Designing a minibinder against the phosphohistidine phosphatase SixA from Nitratifractor

The target is SixA, an enzyme that removes phosphate from phosphohistidine, and the binder is a small helical protein of 66 residues. Everything below, structures and outcomes alike, comes from computation at the modelled binding interface, not from measurement.

Target sequence: MSKKLILMRHAKSSWKEPLPDQERPLNKRGKRAAKMIGKTLAEKGIIPDLILSSDAKRARATAKRVLKALDKEKIDLQLDPALYAADAREILREIEKTEDKIQTLMVVAHNPGISELAVMLSGEDAFSWLPTAAVVVLEIDGDSWREIAPGKAKVLLHLIPREWEKS

Starting binder sequence: MMTEKEAIRLIEKILKENGIPEKQFKILVPQVELFLAMKHGKSLKDYANNPKELADRVKEFIKDNV

Modelled complex:
């Protein structure tokens, strides 16, 4: 059975208060987007066994809202300080620590690292900058989280909570 | 021809117009520059003759990230 990796950038946070970066909360739009993402994943049958999140307030709040909206009893949520401001290789190292019994792993983290990781694993330049709350679902080539190779993951799903025309 | 310093001021102007406190510019201006580089392959110098395009990209950044 193939492993799935769900990469998510945390949802929108507030810039109104001069808080330490790790303490910036989600704003109202971010709270709604996180809920929408969780509901959409549930509707599509993409249910993580484990959610691994940066411990920054905006990231853990995103993860908790996704978890609640998934509405499943057996999903573990773990906070991982190493994911705060982590680059792609640092995020991958944390992923590689995941027990192989986990079939579907969700990671909630930050740009630029989460976007760089999506590009690294899939080879898709479309992920060069993921907007807040964006999700990329990847099918991992191989049987172990320790064996993830660049450019080998298949893109199963790409969700953007905003669908705006521009330019 | 817009200088890099003038480009930064344009970024700050648009951030301010969108309700972002000046205290946050120290953090957000570098994030705008990173967004331009990663998503659009451009530095501020690339907008020297295109201040309108830079303004559009800053509005895009705000929409996607703020």
């Amino acid at each position: 059975m193939s492993k799935k990796l769900i990469l998510m950038r945390h949802a929108k946070s507030s810039w109104k208060e001069p808080l330490p970066d790790q303490e910036r909360p989600l704003n109202k739009r971010g709270k709604r987007a996180a809920k929408m993402i969780g509901k959409t994943l549930a509707e599509k049958g993409i249910i993580p066994d484990l959610i691994l999140s940066s411990d920054a307030k905006r990231a853990r709040a995103t993860a908790k809202r996704v978890l609640k909206a998934l509405d499943k009893e057996k999903i573990d949520l773990q906070l991982d300080p190493a994911l705060y401001a982590a680059d792609a290789r640092e995020i991958l190292r944390e992923i590689e620590k995941t027990e192989d019994k986990i079939q579907t792993l969700m990671v909630v983290a930050h740009n630029p690292g989460i976007s760089e990781l999506a590009v690294m694993l899939s080879g898709e330049d479309a992920f060069s900058w993921l907007p807040t709350a964006a999700v990329v679902v990847l099918e991992i080539d191989g049987d172990s989280w320790r064996e993830i190779a660049p450019g080998k993951a298949k893109v199963l799903l790409h969700l953007i909570p905003r669908e705006w025309e521009k330019s | 021809m817009m200088t890099e310093k003038e480009a930064i001021r344009l970024i700050e102007k648009i951030l301010k117009e969108n309700g972002i406190p000046e205290k946050q510019f120290k953090i957000l201006v570098p994030q705008v520059e990173l967004f331009l580089a990663m998503k659009h392959g451009k530095s501020l110098k690339d907008y020297a003759n295109n201040p309108k395009e830079l303004a559009d990209r800053v509005k895009e950044f705000i929409k996607d990230n703020v």

In the starting model, the binder lays its second helix and the end of its third across the target. Near the start of helix 2, the binder's Gln24, Ile27 and Leu28 rest against the target's Trp15, with Gln24 also hydrogen-bonding to the backbone of Trp15 and Glu17. Just before them, in a loop, Pro21 touches the target's Lys16. Further along, the binder's Leu34, Phe35, Met38 and Lys39 gather around the target's Trp129, and Leu34 and Met38 also reach Pro112. At the far end, the binder's Asp64 contacts Pro131 and Thr132 of the target, Asn65 hydrogen-bonds to Arg9 and Trp129, and Val66 leans on Trp15.

1. The first step makes the mutation D64L near the end of helix 3. Predicted binding is far weaker, and the working design stays as it is. Asp64 lies against the target's Pro131 and hydrogen-bonds to Thr132 through its own backbone. With leucine, the model settles on no reliable placement, so no new contacts can be read. A likely reason is that a greasy side chain suits this polar edge poorly.

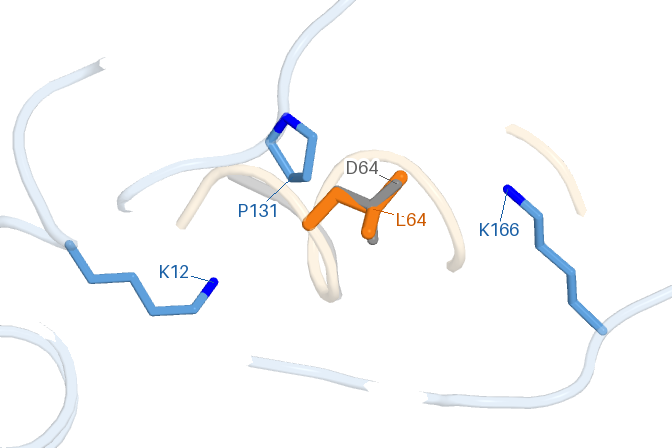
Close-up of D64L laid onto the earlier design's pose, with the old side chain in gray, the new one in orange and the target's Lys12, Pro131 and Lys166 in blue. Here and below, any dashes link polar atoms that lie close in one sampled model; the text follows the consensus of the predictions, so the two can differ.

2. Two mutations in helix 2, L28I and Q31L, are made together. The pair is predicted to diminish binding greatly, and it is not kept. Leu28 sits on the target's Trp15, while Gln31 makes only marginal contact with Trp15 and Trp129. The variant has no dependable pose. Isoleucine is as greasy as leucine but differently shaped, which may matter against Trp15, though the two changes cannot be separated here.

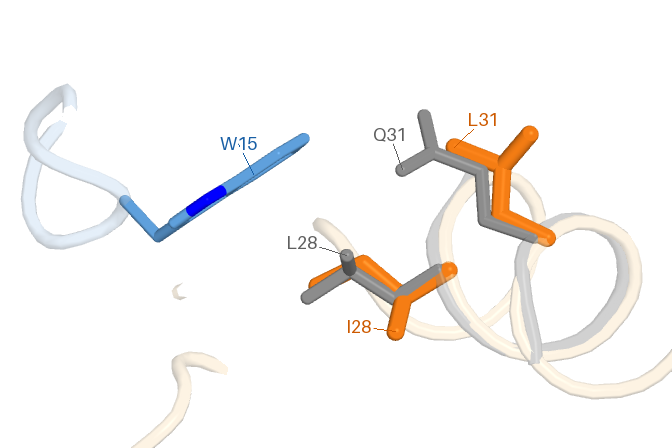
Close-up of L28I and Q31L laid onto the earlier design's pose, with the target's Trp15.

3. Next comes N65S, close to the binder's C-terminus. Predicted binding is stronger, and this variant becomes the working design. Asn65 hydrogen-bonds to the target's Arg9 and Trp129 and also lies against Trp129. Serine keeps both hydrogen bonds but not that packing, while the binder's Phe61 now rests on Trp129. Leu34 loses its contacts with Pro112 and Trp129. The gain suggests that a small polar side chain is enough here and may leave the tryptophan freer for Phe61.

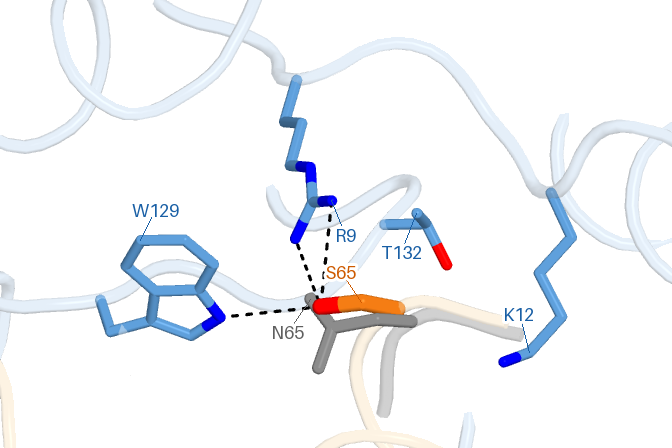
Close-up of N65S with the target's Arg9, Lys12, Trp129 and Thr132.

4. The mutation I62V trims a side chain in helix 3. It leaves predicted binding essentially unchanged, and the working design stays in place. Both isoleucine and valine only graze the target's Lys12, which fits the flat result. The neighbouring Lys63 does lose its contact with the target's Arg162, apparently at little cost.

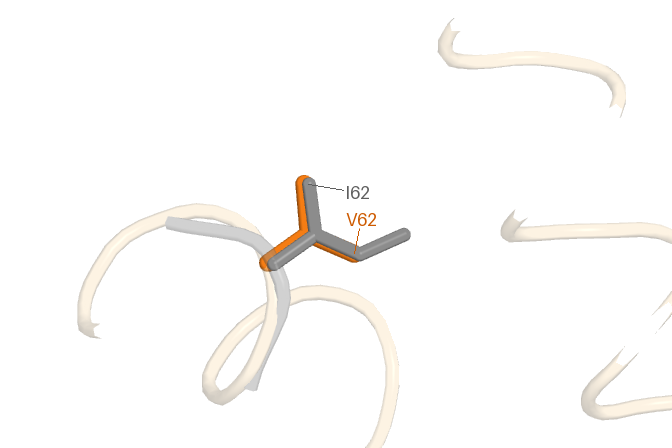
Close-up of I62V, where no target residue is close enough to be drawn.

5. Three mutations arrive at once: P21M in the loop before helix 2, F35A in helix 2 and S65Q in helix 3. Together they make predicted binding much weaker, and they are dropped. Before the change, Pro21 touches the target's Lys16, Phe35 covers Trp129, and Ser65 hydrogen-bonds to Arg9 and Trp129. Afterwards the model offers no trustworthy pose. Replacing an aromatic ring with alanine removes much of the surface facing Trp129, a plausible contributor, but the blame cannot be divided among the three.

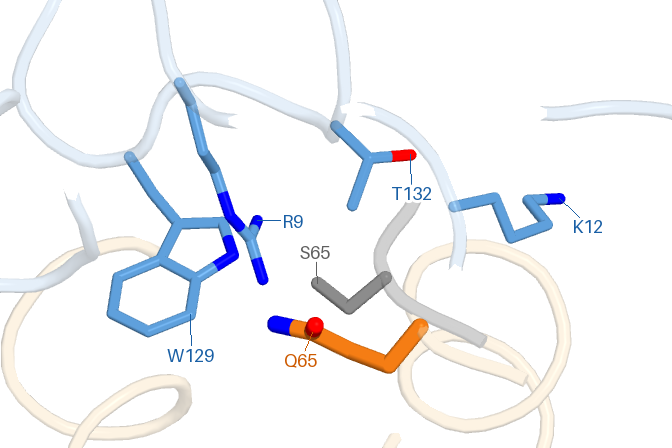
Close-up of S65Q with the target's Arg9, Lys12, Trp129 and Thr132.

6. L28P in helix 2 is paired with F61L in helix 3. The outcome is a large loss of predicted binding, so neither is carried forward. Leu28 normally rests on the target's Trp15 and Phe61 on Trp129; the double variant is not placed with any confidence. Proline tends to disrupt a helix, and leucine lacks the aromatic ring of phenylalanine. Either could hurt, and this step does not say which does.

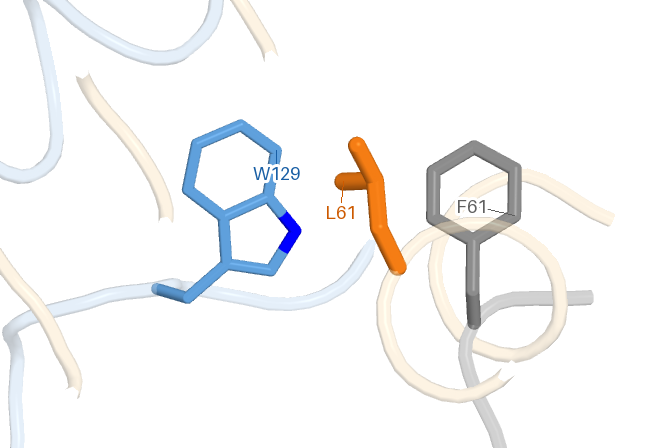
Close-up of F61L with the target's Trp129.

7. This step combines I20V and P21I, in the loop leading into helix 2, with S43T in a more distant loop. The trio is predicted to boost binding, and it becomes the working design. Val20 now touches the target's Trp15, which Ile20 did not steadily do. Ile21 pairs backbone to backbone with Trp15 and covers Lys16, Glu17 and Pro18, where Pro21 met only Lys16. Residue 43 has no steady target contact before or after. The broader contact at 20 and 21 probably helps, although the three mutations are not tested apart.

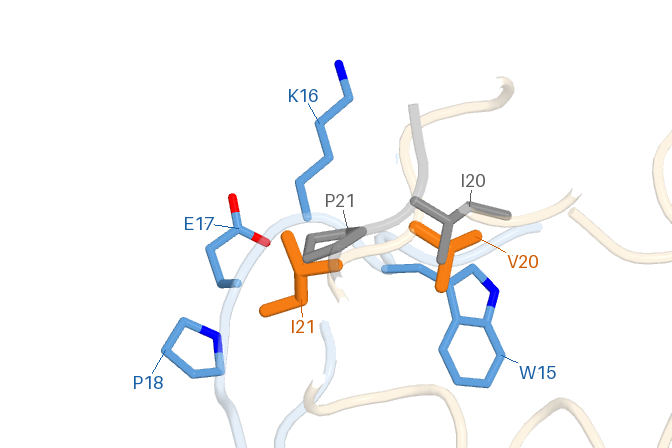
Close-up of I20V and P21I with the target's Trp15, Lys16, Glu17 and Pro18.

8. In the middle of helix 2, L34F is tried alone. Predicted binding drops sharply, and the working design is retained. Leu34 fits against the target's Pro112 and Trp129, whereas the phenylalanine variant gives no clear pose. Since both side chains are greasy, the larger size of phenylalanine is the likelier problem.

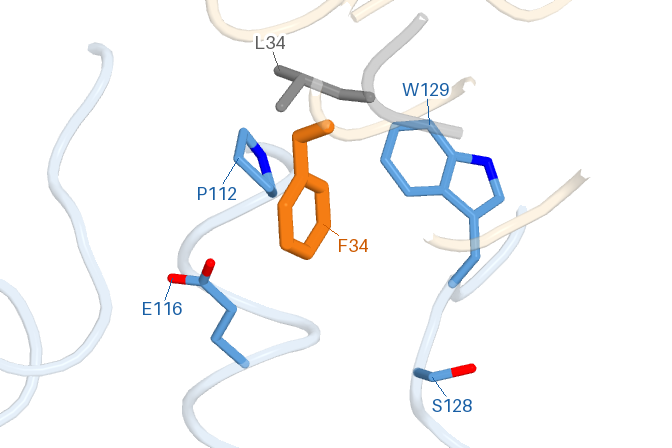
Close-up of L34F with the target's Pro112, Glu116, Ser128 and Trp129.

9. The same position is then changed by L34H. This too is predicted to diminish binding by a wide margin, and it is rejected. The starting contacts are again those of Leu34 with Pro112 and Trp129, and again the model finds no convincing arrangement. Histidine is a ring like phenylalanine but more polar, so it probably gives up leucine's greasy character as well as its shape.

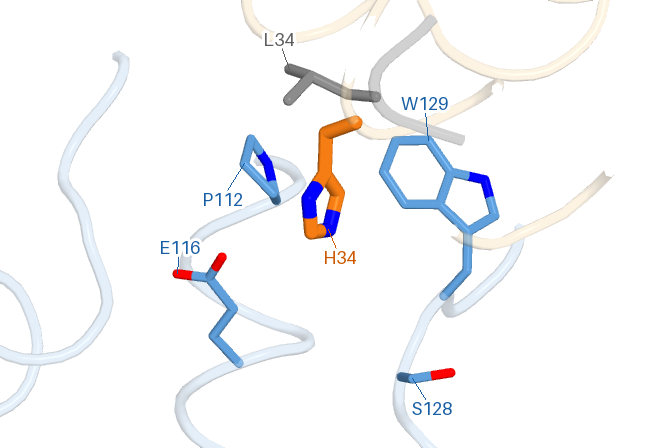
Close-up of L34H with the target's Pro112, Glu116, Ser128 and Trp129.

10. Q24Y, near the start of helix 2, is made together with I62V. Predicted binding is stronger, and the pair enters the working design. Gln24 touches the target's Trp15 and hydrogen-bonds to the backbone of Glu17 and Leu19. Tyr24 keeps all of this and also covers Glu17 and Arg24, while the binder's Lys23 gains contact with Leu19. Val62 still only grazes Lys12. Tyrosine, with both a ring and a hydroxyl, seems suited to this mixed surface; I62V was neutral by itself earlier, but Q24Y is not tested alone.

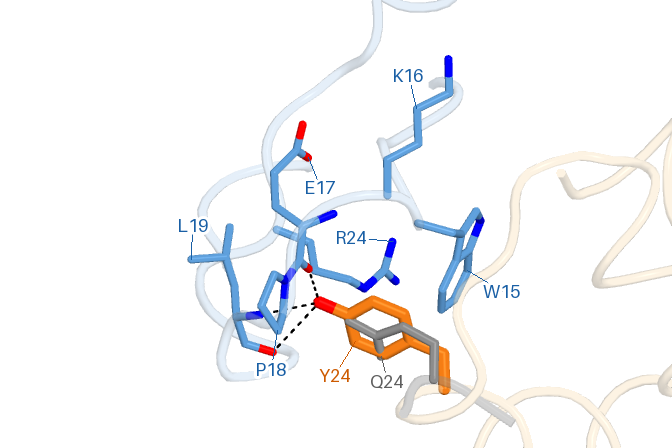
Close-up of Q24Y with the target's Trp15, Lys16, Glu17, Pro18, Leu19 and Arg24.

11. Two mutations follow, Y24D in helix 2 and D64Y in helix 3. As a pair they weaken predicted binding severely, and the working design is unchanged. Tyr24 has the contacts just described, and Asp64 now adds a salt bridge with the target's Arg162 to its contacts with Pro131 and Thr132. No reliable pose remains to compare. The swap removes a ring at one site and a negative charge at the other, and both losses could plausibly count.

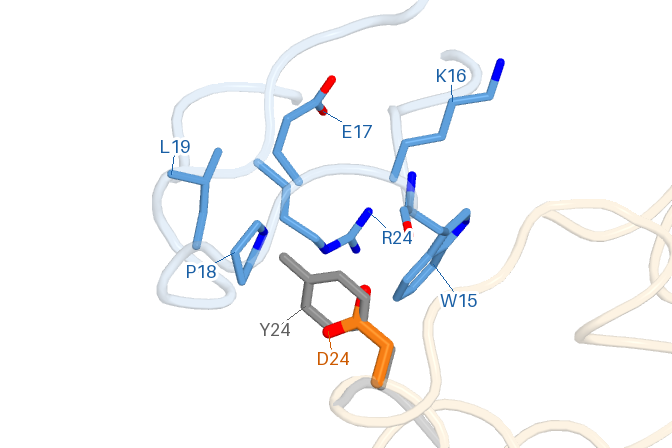
Close-up of Y24D laid onto the earlier design's pose, with the target's Trp15, Lys16, Glu17, Pro18, Leu19 and Arg24.

12. Position 24 changes once more, now by Y24R alone. Predicted binding is again much weaker, and tyrosine stays. This time the pose can be read: Arg24 of the binder still touches Trp15 and hydrogen-bonds to the backbone of Glu17 and Leu19, but it loses the contact with Glu17's side and sits near the target's own Arg24. Around it, Ile21 loses its backbone pairing with Trp15, and Ile27 its contact there. Repulsion between the two positive charges is a reasonable explanation.

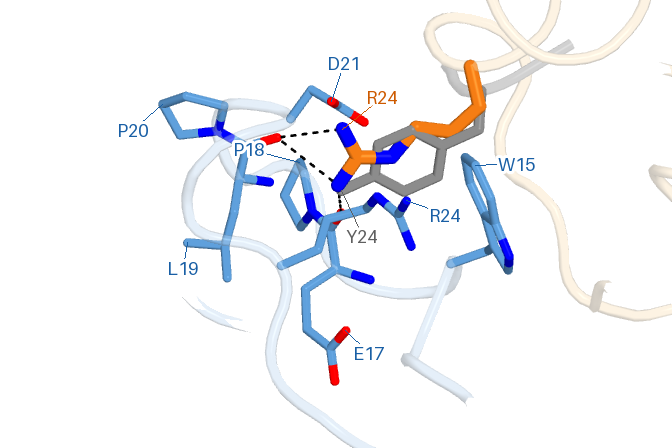
Close-up of Y24R with the target's Trp15, Glu17, Pro18, Leu19, Pro20, Asp21 and Arg24.

13. In helix 3, F61R replaces an aromatic side chain with a charged one. The model predicts a large loss of binding, and the mutation is discarded. Phe61 lies on the target's Trp129, and the arginine variant has no settled pose. Losing a greasy ring beside a tryptophan probably costs more than arginine can repay.

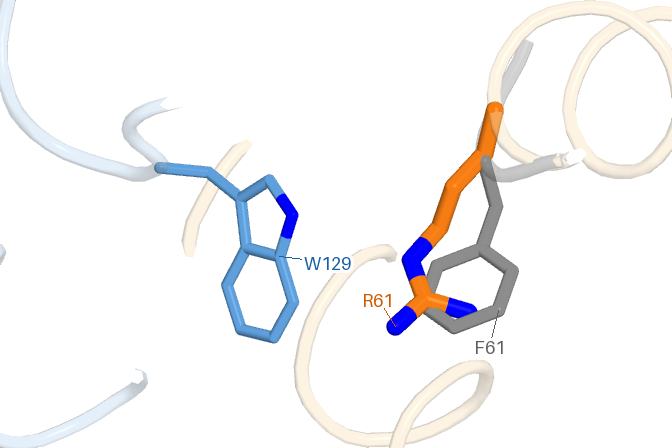
Close-up of F61R laid onto the earlier design's pose, with the target's Trp129.

14. V66I enlarges the binder's last residue. Predicted binding barely moves, and the working design keeps its valine. Ile66 stays against the target's Trp15 and gains a hydrogen bond from its backbone to Arg29, while Ile27 loses its contact with Trp15. The gain and the loss may roughly cancel.

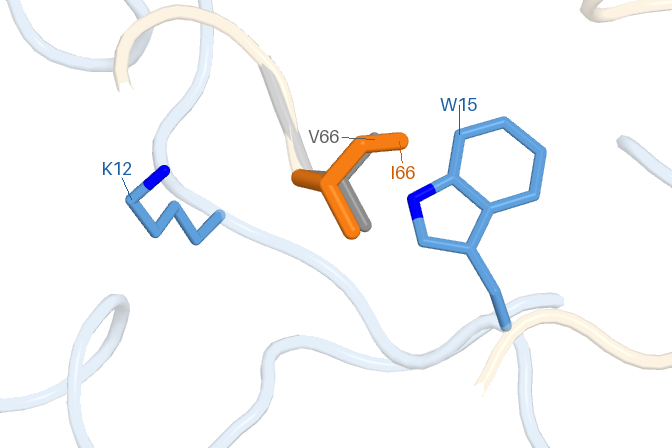
Close-up of V66I with the target's Lys12 and Trp15.

15. L28F now tests position 28 by itself. Predicted binding falls steeply, and leucine remains. Leu28 rests on the target's Trp15; with phenylalanine, the placement becomes unreliable. An aromatic partner for tryptophan might look attractive, but the bulkier ring perhaps does not fit here.

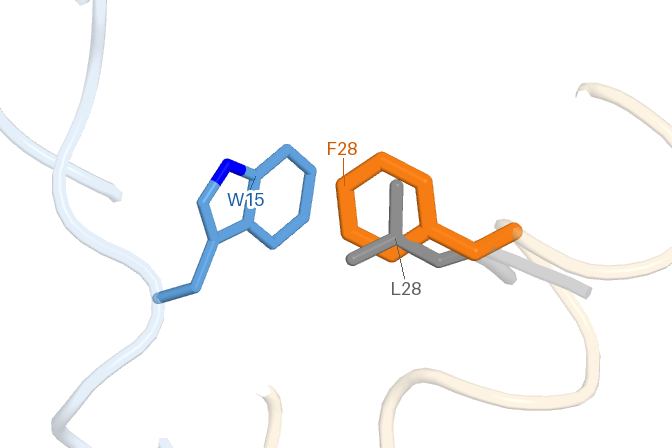
Close-up of L28F with the target's Trp15.

16. F35I, in helix 2, exchanges a ring for a branched aliphatic side chain. It is predicted to make binding far weaker, and it is not adopted. Ile35 still touches the target's Trp129, and Gln31 joins it there, yet Met38 loses its contacts with Pro112 and Glu116. Isoleucine's lack of an aromatic ring may explain part of the drop, since contact with Trp129 itself survives.

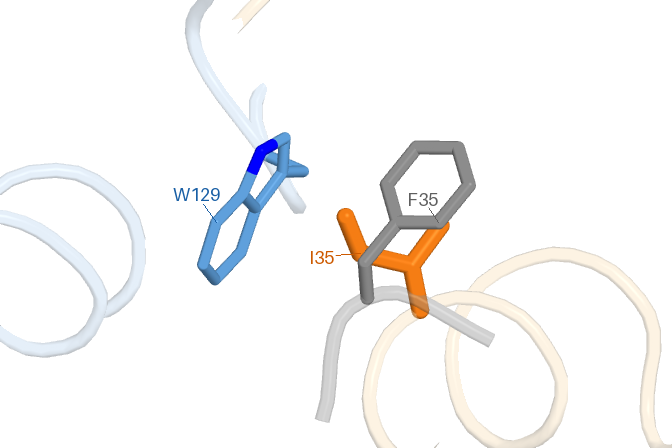
Close-up of F35I with the target's Trp129.

17. The last step pairs V20A, in the loop, with I27K, in helix 2. Predicted binding is much weaker, and both are left out. Val20 and Ile27 both rest on the target's Trp15, and Ile27 also meets Asp21. The variant yields no dependable pose. Alanine offers less surface and lysine brings a charge to a greasy contact, so either may contribute.

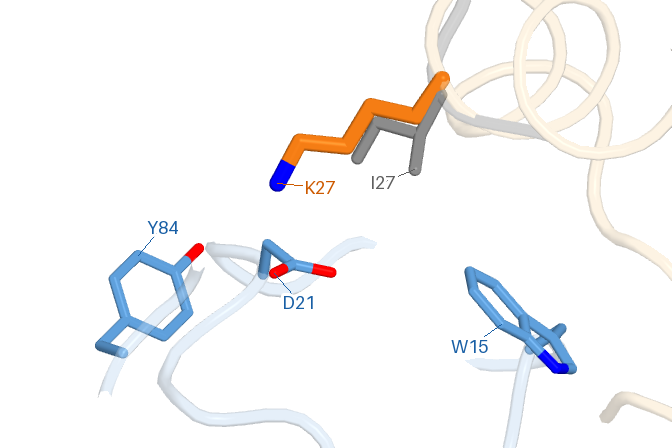
Close-up of I27K laid onto the earlier design's pose, with the target's Trp15, Asp21 and Tyr84.

The best design overall is therefore the one reached at step 10, which carries I20V, P21I, Q24Y, S43T, I62V and N65S. Its predicted binding is far stronger than that of the starting design.

Final binder sequence: MMTEKEAIRLIEKILKENGVIEKYFKILVPQVELFLAMKHGKTLKDYANNPKELADRVKEFVKDSV

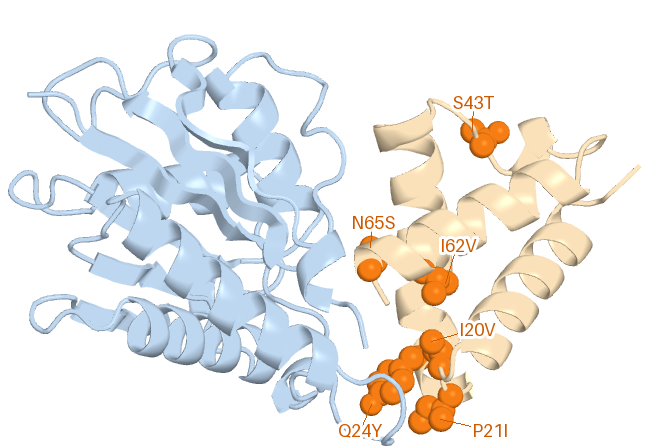
The whole final complex, with the target in pale blue, the binder in pale orange and the side chains that differ from the start as orange spheres.

What this target wants, as far as the predictions go, is a binder that covers two tryptophans and finishes with a polar edge. Around the target's Trp15, they favor leucine at 28, with phenylalanine clearly worse and isoleucine or proline failing only in company. Valine at 20 and isoleucine at 21 and 27 look favorable, though no test isolates them. Tyrosine is the best residue seen at 24, and arginine, close to the target's Arg24, is one to avoid.

Around Trp129 and Pro112, the predictions favor phenylalanine at 35 and 61 and leucine at 34, where neither a larger ring nor a polar one is tolerated. At the polar edge, they favor aspartate at 64, near Arg162, and a small hydrogen-bonding serine at 65; glutamine there fails only alongside other mutations. Positions 62 and 66 accept small changes between valine and isoleucine, so they offer little to gain from such swaps.